Side-chain swaps in a nanobody against a Hafnia DUF6973 protein

The target, a DUF6973 domain-containing protein from Hafnia: MGLLQQFDMLSESEKLFVASNPYSAPVIRFSADEATQKTIQIFGHNGHNDMSDAFRHCYFAALLSRDLGYYDALDYLNAHERFPNNPREEKRMDMANNYVGADIGQTQRPNHELAELCLKAAQGGRLVHF

The starting binder, a nanobody: QVQLVESGGGLVQAGGSLRLSCGASGTIISRNVMGWYRQASGKQRELVASILPAGITYYADSVKGRFTISRDNAKNTVYLQMNSLKPEDTAVYYCKADDVLSKDDDTYWGQGTQVTVSS

Co-folded model of the target and the binder:
Amino acid sequence: MGLLQQFDMLSESEKLFVASNPYSAPVIRFSADEATQKTIQIFGHNGHNDMSDAFRHCYFAALLSRDLGYYDALDYLNAHERFPNNPREEKRMDMANNYVGADIGQTQRPNHELAELCLKAAQGGRLVHF
Amino acid sequence: QVQLVESGGGLVQAGGSLRLSCGASGTIISRNVMGWYRQASGKQRELVASILPAGITYYADSVKGRFTISRDNAKNTVYLQMNSLKPEDTAVYYCKADDVLSKDDDTYWGQGTQVTVSS
């Protein structure tokens, strides 16, 4: 799958972020794949608005915060959540979980430790889900 | 060094029950995908049941409603309660651990315990 095909799948806001931060594209791609894979390993599915979704947002945000820096991670995550027809309550939920994850990523820990911290956050009621 | 030790197998009449245990050392079971697999003579090893770190369980269709996987994190032990046993359940049962919250994502297997269900 070529880089052009992946770029076309991004929202307009995401395209603007990546154009301004071209080094970030491989980090975002690898972090999204890692977050999805770990979510399936832990929860058995990659859900929507459930605890698995909350974990995935937390862990994805943690990886980005660690690797891109807190503010660049949040800039991208804001852009990611601005896709058309995103329900307002789902956006709030996702951004709440993104903020928790971004804080966790500042601990600068390896992938498996960030995943464990996000799982503890989910199980401890720190993450929002329906 | 990770070790998984199965116990609780044996000979039982059809319709009976057994409880298998898998004691783990060198890893923490709540950080693993823990599974029970079985291998009948001349067949491939197949998944019977699994319990994920988040606690979600999965069962093979052939055992749904009869078998229950559970864990005791304080004892670092996974169980398989097997009810309404059938001759088709005869197999060597293996415990598997996939360490999905550690650095290496390693897979470990136990030595197996024989379950024999007589008709």
């Amino acid at each position: 799958m070529g880089l052009l095909q992946q770029f076309d799948m991004l929202s307009e806001s995401e395209k603007l972020f990546v154009a301004s931060n071209p080094y970030s594209a491989p980090v975002i791609r690898f972090s999204a794949d890692e977050a999805t894979q770990k979510t399936i390993q832990i929860f058995g599915h990659n859900g929507h608005n459930d605890m698995s979704d909350a974990f995935r947002h937390c862990y994805f945000a943690a990886l980005l915060s660690r690797d891109l820096g807190y503010y660049d991670a949040l800039d991208y995550l804001n852009a990611h959540e601005r896709f058309p027809n995103n329900p307002r309550e789902e956006k709030r939920m996702d951004m709440a979980n993104n903020y928790v994850g971004a804080d966790i990523g500042q601990t600068q820990r390896p992938n498996h430790e960030l995943a464990e911290l996000c799982l503890k956050a989910a199980q401890g009621g720190r993450l929002v889900h329906f | 060094q990770v070790q998984l030790v199965e116990s609780g197998g044996g000979l039982v009449q059809a319709g009976g029950s057994l409880r298998l245990s898998c004691g783990a050392s060198g890893t923490i079971i709540s950080r693993n995908v823990m599974g029970w697999y079985r291998q009948a003579s001349g067949k491939q090893r197949e998944l019977v049941a699994s319990i994920l770190p988040a606690g979600i369980t999965y069962y093979a269709d052939s055992v749904k409603g009869r078998f229950t996987i559970s864990r005791d994190n304080a004892k670092n032990t996974v169980y398989l309660q097997m009810n309404s046993l059938k001759p088709e359940d005869t197999a060597v049962y293996y415990c598997k651990a996939d360490d999905v919250l550690s650095k290496d994502d390693d897979t470990y297997w136990g030595q197996g315990t024989q379950v024999t269900v007589s008709s």

The site takes in two helical stretches of the target, one carrying K38, I40, Q41, I42 and F43, the other H112, A115, E116 and L119, along with the loop residue G44. Numbering runs sequentially along each chain and follows no antibody scheme. All structures and effects here come from computation, and none is measured by experiment. Each mutant is built from and compared with the working design, the best one so far.

Do V100->L and S102->L tend to improve or spoil predicted binding? They tend to spoil it. In the binder's CDR3, V100 hydrogen-bonds through its backbone to target K38 and rests against Q41, while S102 only grazes target H112. The mutant has no reliable pose. Both leucines add bulk, which may crowd the loop, and the starting design stays.

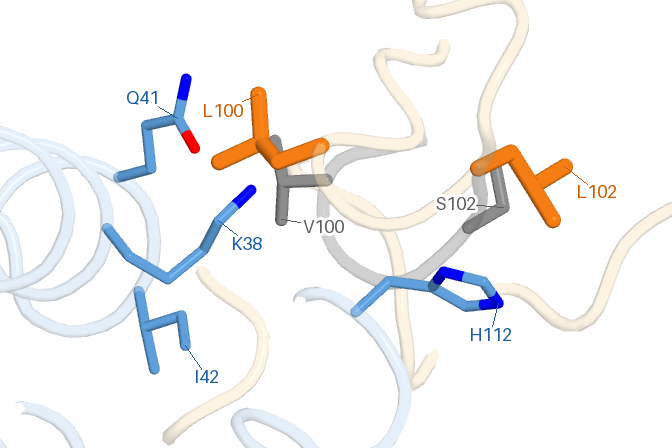
V100->L and S102->L overlaid on the earlier pose near target K38, Q41 and H112, with old side chains gray, new ones orange and target residues blue. Dashes in these pictures mark polar contacts in a single prediction; the text goes by what most predictions agree on, which may be fewer bonds.

Say whether A54->Y with D105->F raises predicted binding. It doesn't; it lowers it. A54 in CDR2 lies against target I42 and F43, close enough for a backbone-to-backbone hydrogen bond with I42, and D105 in CDR3 forms a salt bridge with target K38. The mutant cannot be placed with confidence. Tyrosine may be too large for so close an approach, and phenylalanine offers lysine no polar partner.

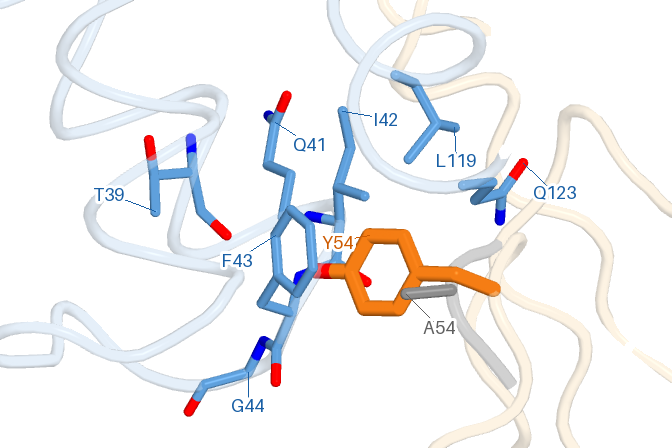
A54->Y overlaid on the earlier pose near target I42, F43 and G44.

What's the predicted verdict on S102->L with K103->L? Unfavorable: weaker binding. Both binder residues face target H112, S102 brushing it and K103 lying against it. No dependable pose emerges. Two greasy side chains may suit this polar spot poorly, though either could be responsible.

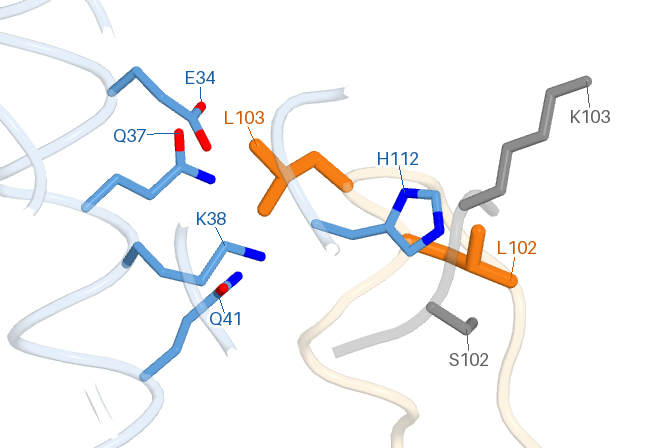
S102->L and K103->L overlaid on the earlier pose near target K38, Q41 and H112.

Would R31->Y with V100->R be expected to disrupt binding? Yes, modelled binding is weaker. R31 in CDR1 makes a salt bridge with target E116, which tyrosine cannot reproduce. Replacing V100 with arginine also brings a positive charge near target K38. Either could matter, but the pose is too uncertain to tell.

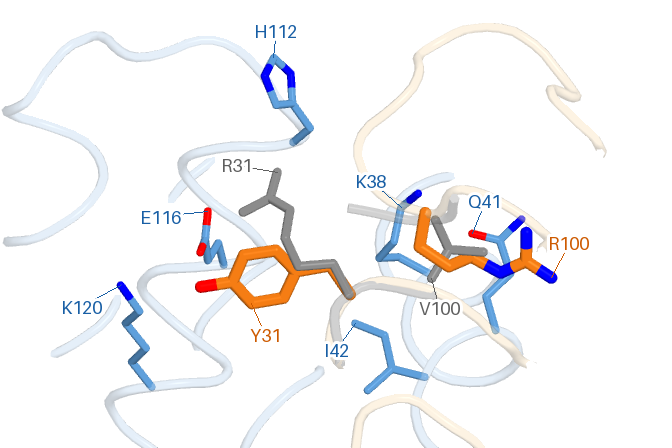
R31->Y and V100->R overlaid on the earlier pose near target K38, Q41 and E116.

Is R31->P with L52->F likely to help or harm binding? It is predicted to harm it. Proline removes the charge that pairs with target E116 and constrains the CDR1 backbone. L52 in CDR2 nestles against target I42 and F43, where a rigid ring may fit less well. The mutant's position on the target is unresolved.

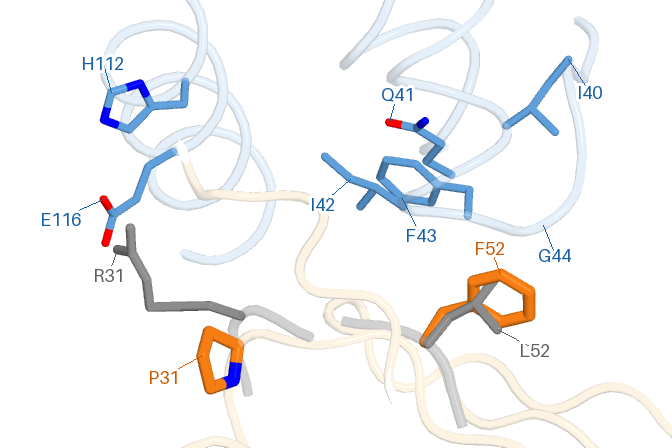
R31->P and L52->F near target I42, F43 and E116.

Say whether R31->Y with P53->W strengthens modelled binding. It doesn't; it weakens it. The salt bridge to target E116 again loses its arginine, and the compact P53, which sits on target I42, gives way to the largest side chain. Lost charge and crowding are both plausible causes, with no trustworthy pose to decide between them.

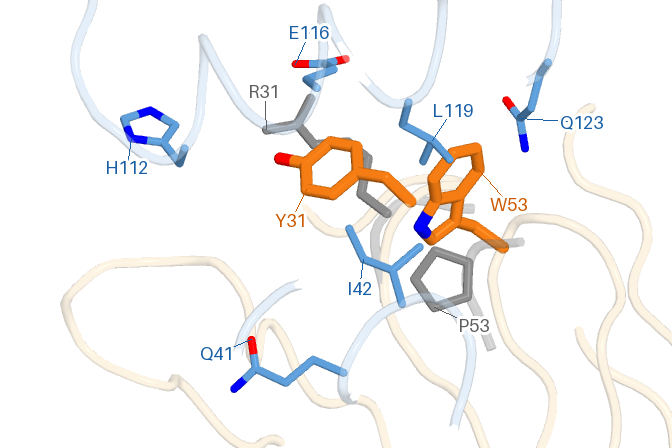
R31->Y and P53->W overlaid on the earlier pose near target I42, E116 and L119.

What's the predicted verdict on I56->A with D105->N? Favorable: stronger binding. I56 in CDR2 presses on target F43, whereas alanine hardly reaches it. N105 gives up the salt bridge and only skims target K38 and Q41. These lighter contacts don't explain the gain, but they suggest that neither old interaction is essential. This mutant becomes the working design.

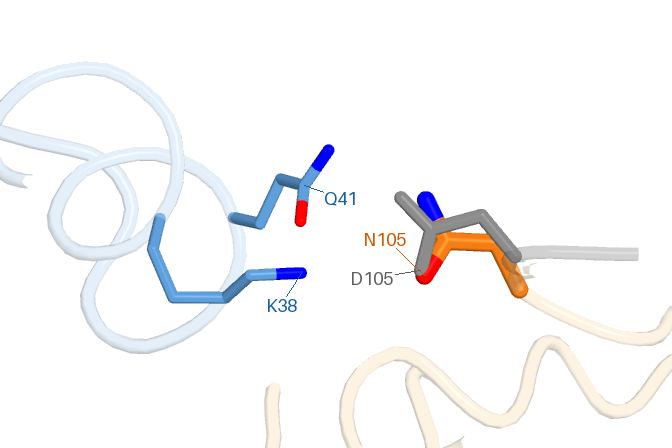
D105->N beside target K38 and Q41.

Would L52->H with L101->G disrupt predicted binding? Yes, severely. In the working design, L52 rests on target I42, and L101 in CDR3 covers target A115 and E116. Histidine is more polar and glycine has no side chain, so the mutant probably gives up hydrophobic contact with both helical stretches. It finds no convincing pose.

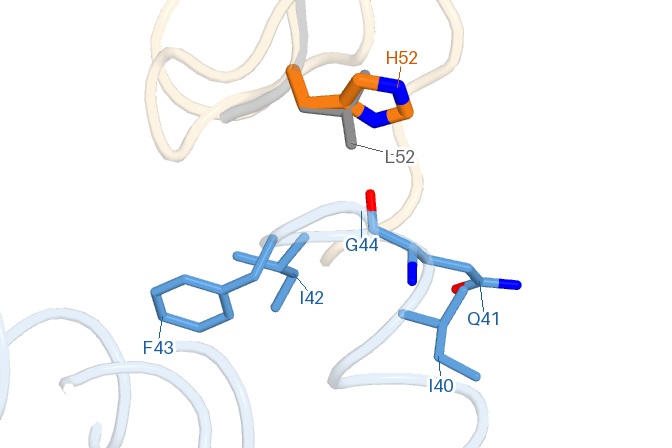
L52->H overlaid on the earlier pose near target Q41, I42 and F43.

Do A56->S and S102->T tend to improve or spoil modelled binding? They tend to spoil it. Binder A56 and S102 make only glancing contact with target F43 and H112, respectively. The swaps add just a hydroxyl and a methyl, yet the pose becomes unreliable, and such faint contacts give no clear reason.

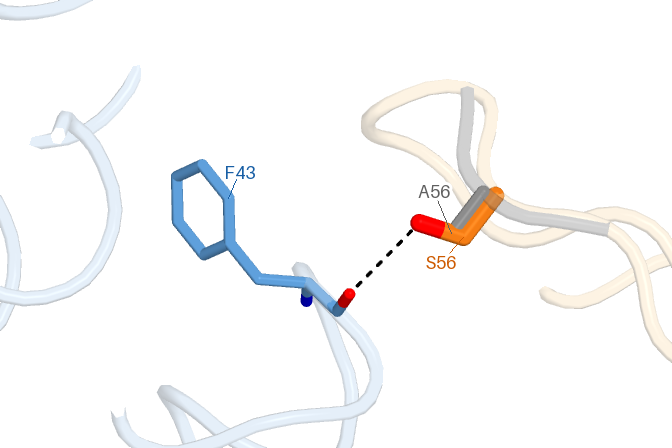
A56->S beside target F43.

Say whether L101->T with S102->L raises predicted binding. It doesn't; it lowers it sharply. Threonine is shorter and more polar than the leucine that covers target A115 and E116, and a leucine one position along, by target H112, apparently cannot compensate. No firm pose remains.

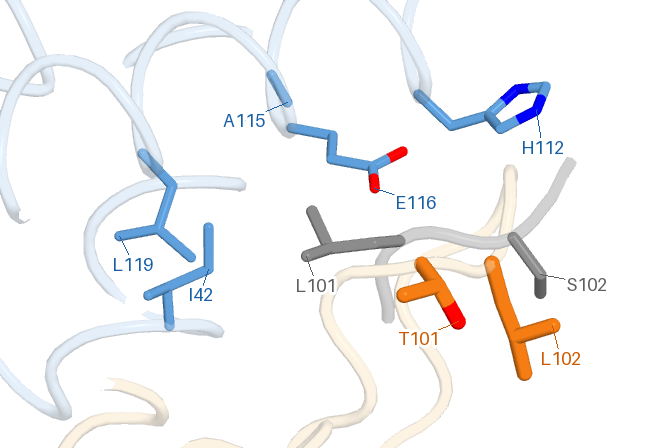
L101->T and S102->L near target H112, A115 and E116.

What's the computed verdict on V100->I with S102->Y? Unfavorable: much weaker binding. Isoleucine adds just one carbon where V100 meets target K38 and Q41, while tyrosine puts a large ring where serine brushes target H112. CDR3 may have little room to spare, but the mutant's placement is too doubtful to show it.

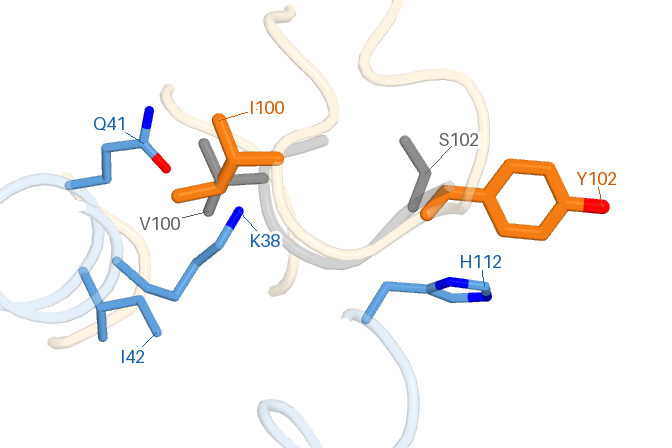
V100->I and S102->Y near target K38, Q41 and H112.

Would K103->P with N105->S be expected to disrupt binding? Yes, modelled binding is badly disrupted. Proline replaces the long side chain lying against target H112 and may bend CDR3. Serine has less reach than N105 toward target K38 and Q41. Without a credible pose, these remain inferences.

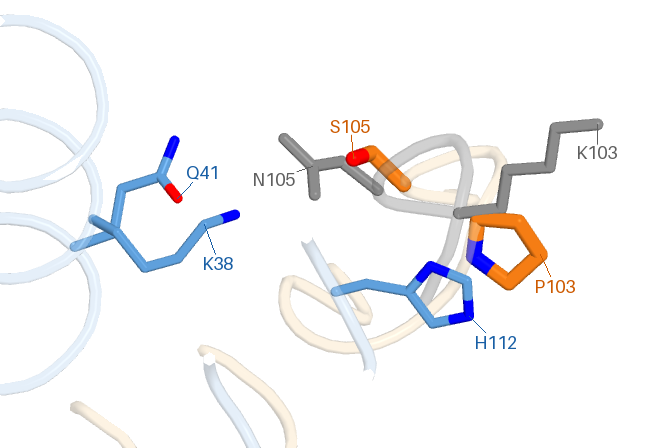
K103->P and N105->S near target K38, Q41 and H112.

Do I28->S and V33->T tend to improve or spoil predicted binding? They tend to improve it. Both are in CDR1. Position 28 makes no consistent target contact before or after, and T33 grazes target Q41 just as valine does. Both swaps add polarity, but the contacts don't account for the gain. The working design takes on both.

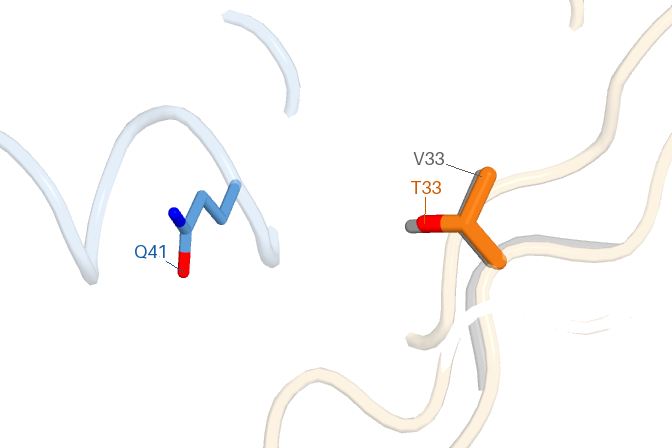
V33->T beside target Q41.

Say whether P53->V with D98->Q raises modelled binding. It does. V53 keeps proline's contact with target I42, as suits a compact hydrophobic side chain. Position 98 in CDR3 has no lasting target contact as either residue, but binder N105 now hydrogen-bonds to target K38. The loops may settle differently, though neither swap can be credited alone. Both are carried forward.

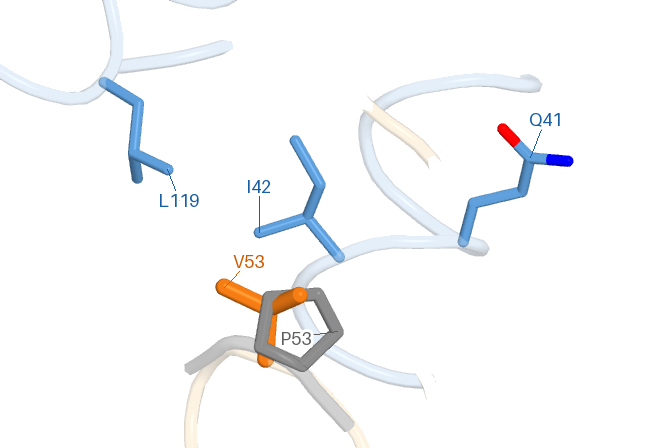
P53->V near target Q41, I42 and L119.

What's the predicted verdict on R31->N with S102->Y? Unfavorable: much weaker binding. N31 loses the salt bridge to target E116 and makes no stable contact in its place. Y102 does lie against target H112, but binder K103 loses its contact there. Binder L101 leaves target A115 and picks up I42, and N105 loses its hydrogen bond to target K38. The ring's new contact seems to come with a displaced CDR3, and the working design stands.

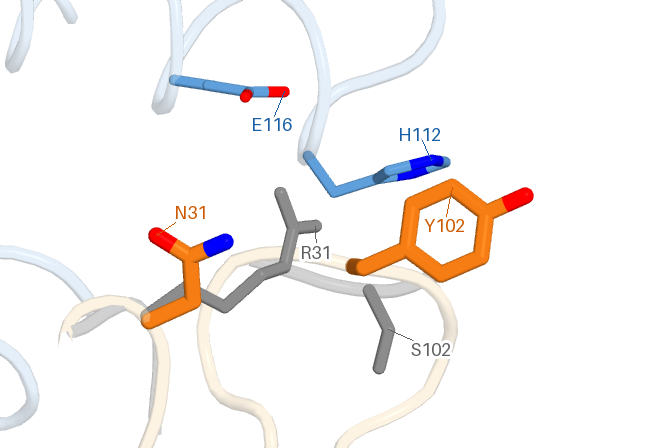
R31->N and S102->Y near target H112 and E116.

The best design overall carries I28->S, V33->T, P53->V, I56->A, D98->Q and D105->N. It is predicted to bind far better than the start, with moderate confidence in its modelled interface.

Its sequence: QVQLVESGGGLVQAGGSLRLSCGASGTSISRNTMGWYRQASGKQRELVASILVAGATYYADSVKGRFTISRDNAKNTVYLQMNSLKPEDTAVYYCKAQDVLSKDNDTYWGQGTQVTVSS

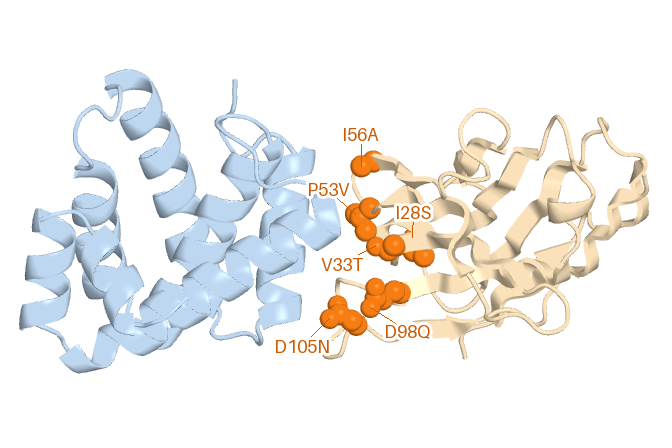
The whole final complex, with the target pale blue, the binder pale orange and side chains that differ from the start as orange spheres.

Because every mutant carries two swaps, single-position preferences are inferences. The predictions favor a binder that grips both helical stretches. On one side, compact hydrophobic V53 and A54 sit on target I42, with A54 also touching F43 and bonding to the I42 backbone. Binder Y58 hydrogen-bonds to the backbone of target G44, and target K38 bonds to the V100 backbone and the neutral amide of N105. On the other side, target E116 takes a positive partner in R31, hydrophobic L101 covers target A115 and E116, and the long K103 lies against target H112.

The predictions also favor keeping the binder's L52 and small S102, and they accept alanine at 56 and polar residues at 28 and 33. They disfavor mutants that remove R31 or K103, shrink L101, enlarge V100 or S102, or put aromatic rings at binder positions 52 to 54.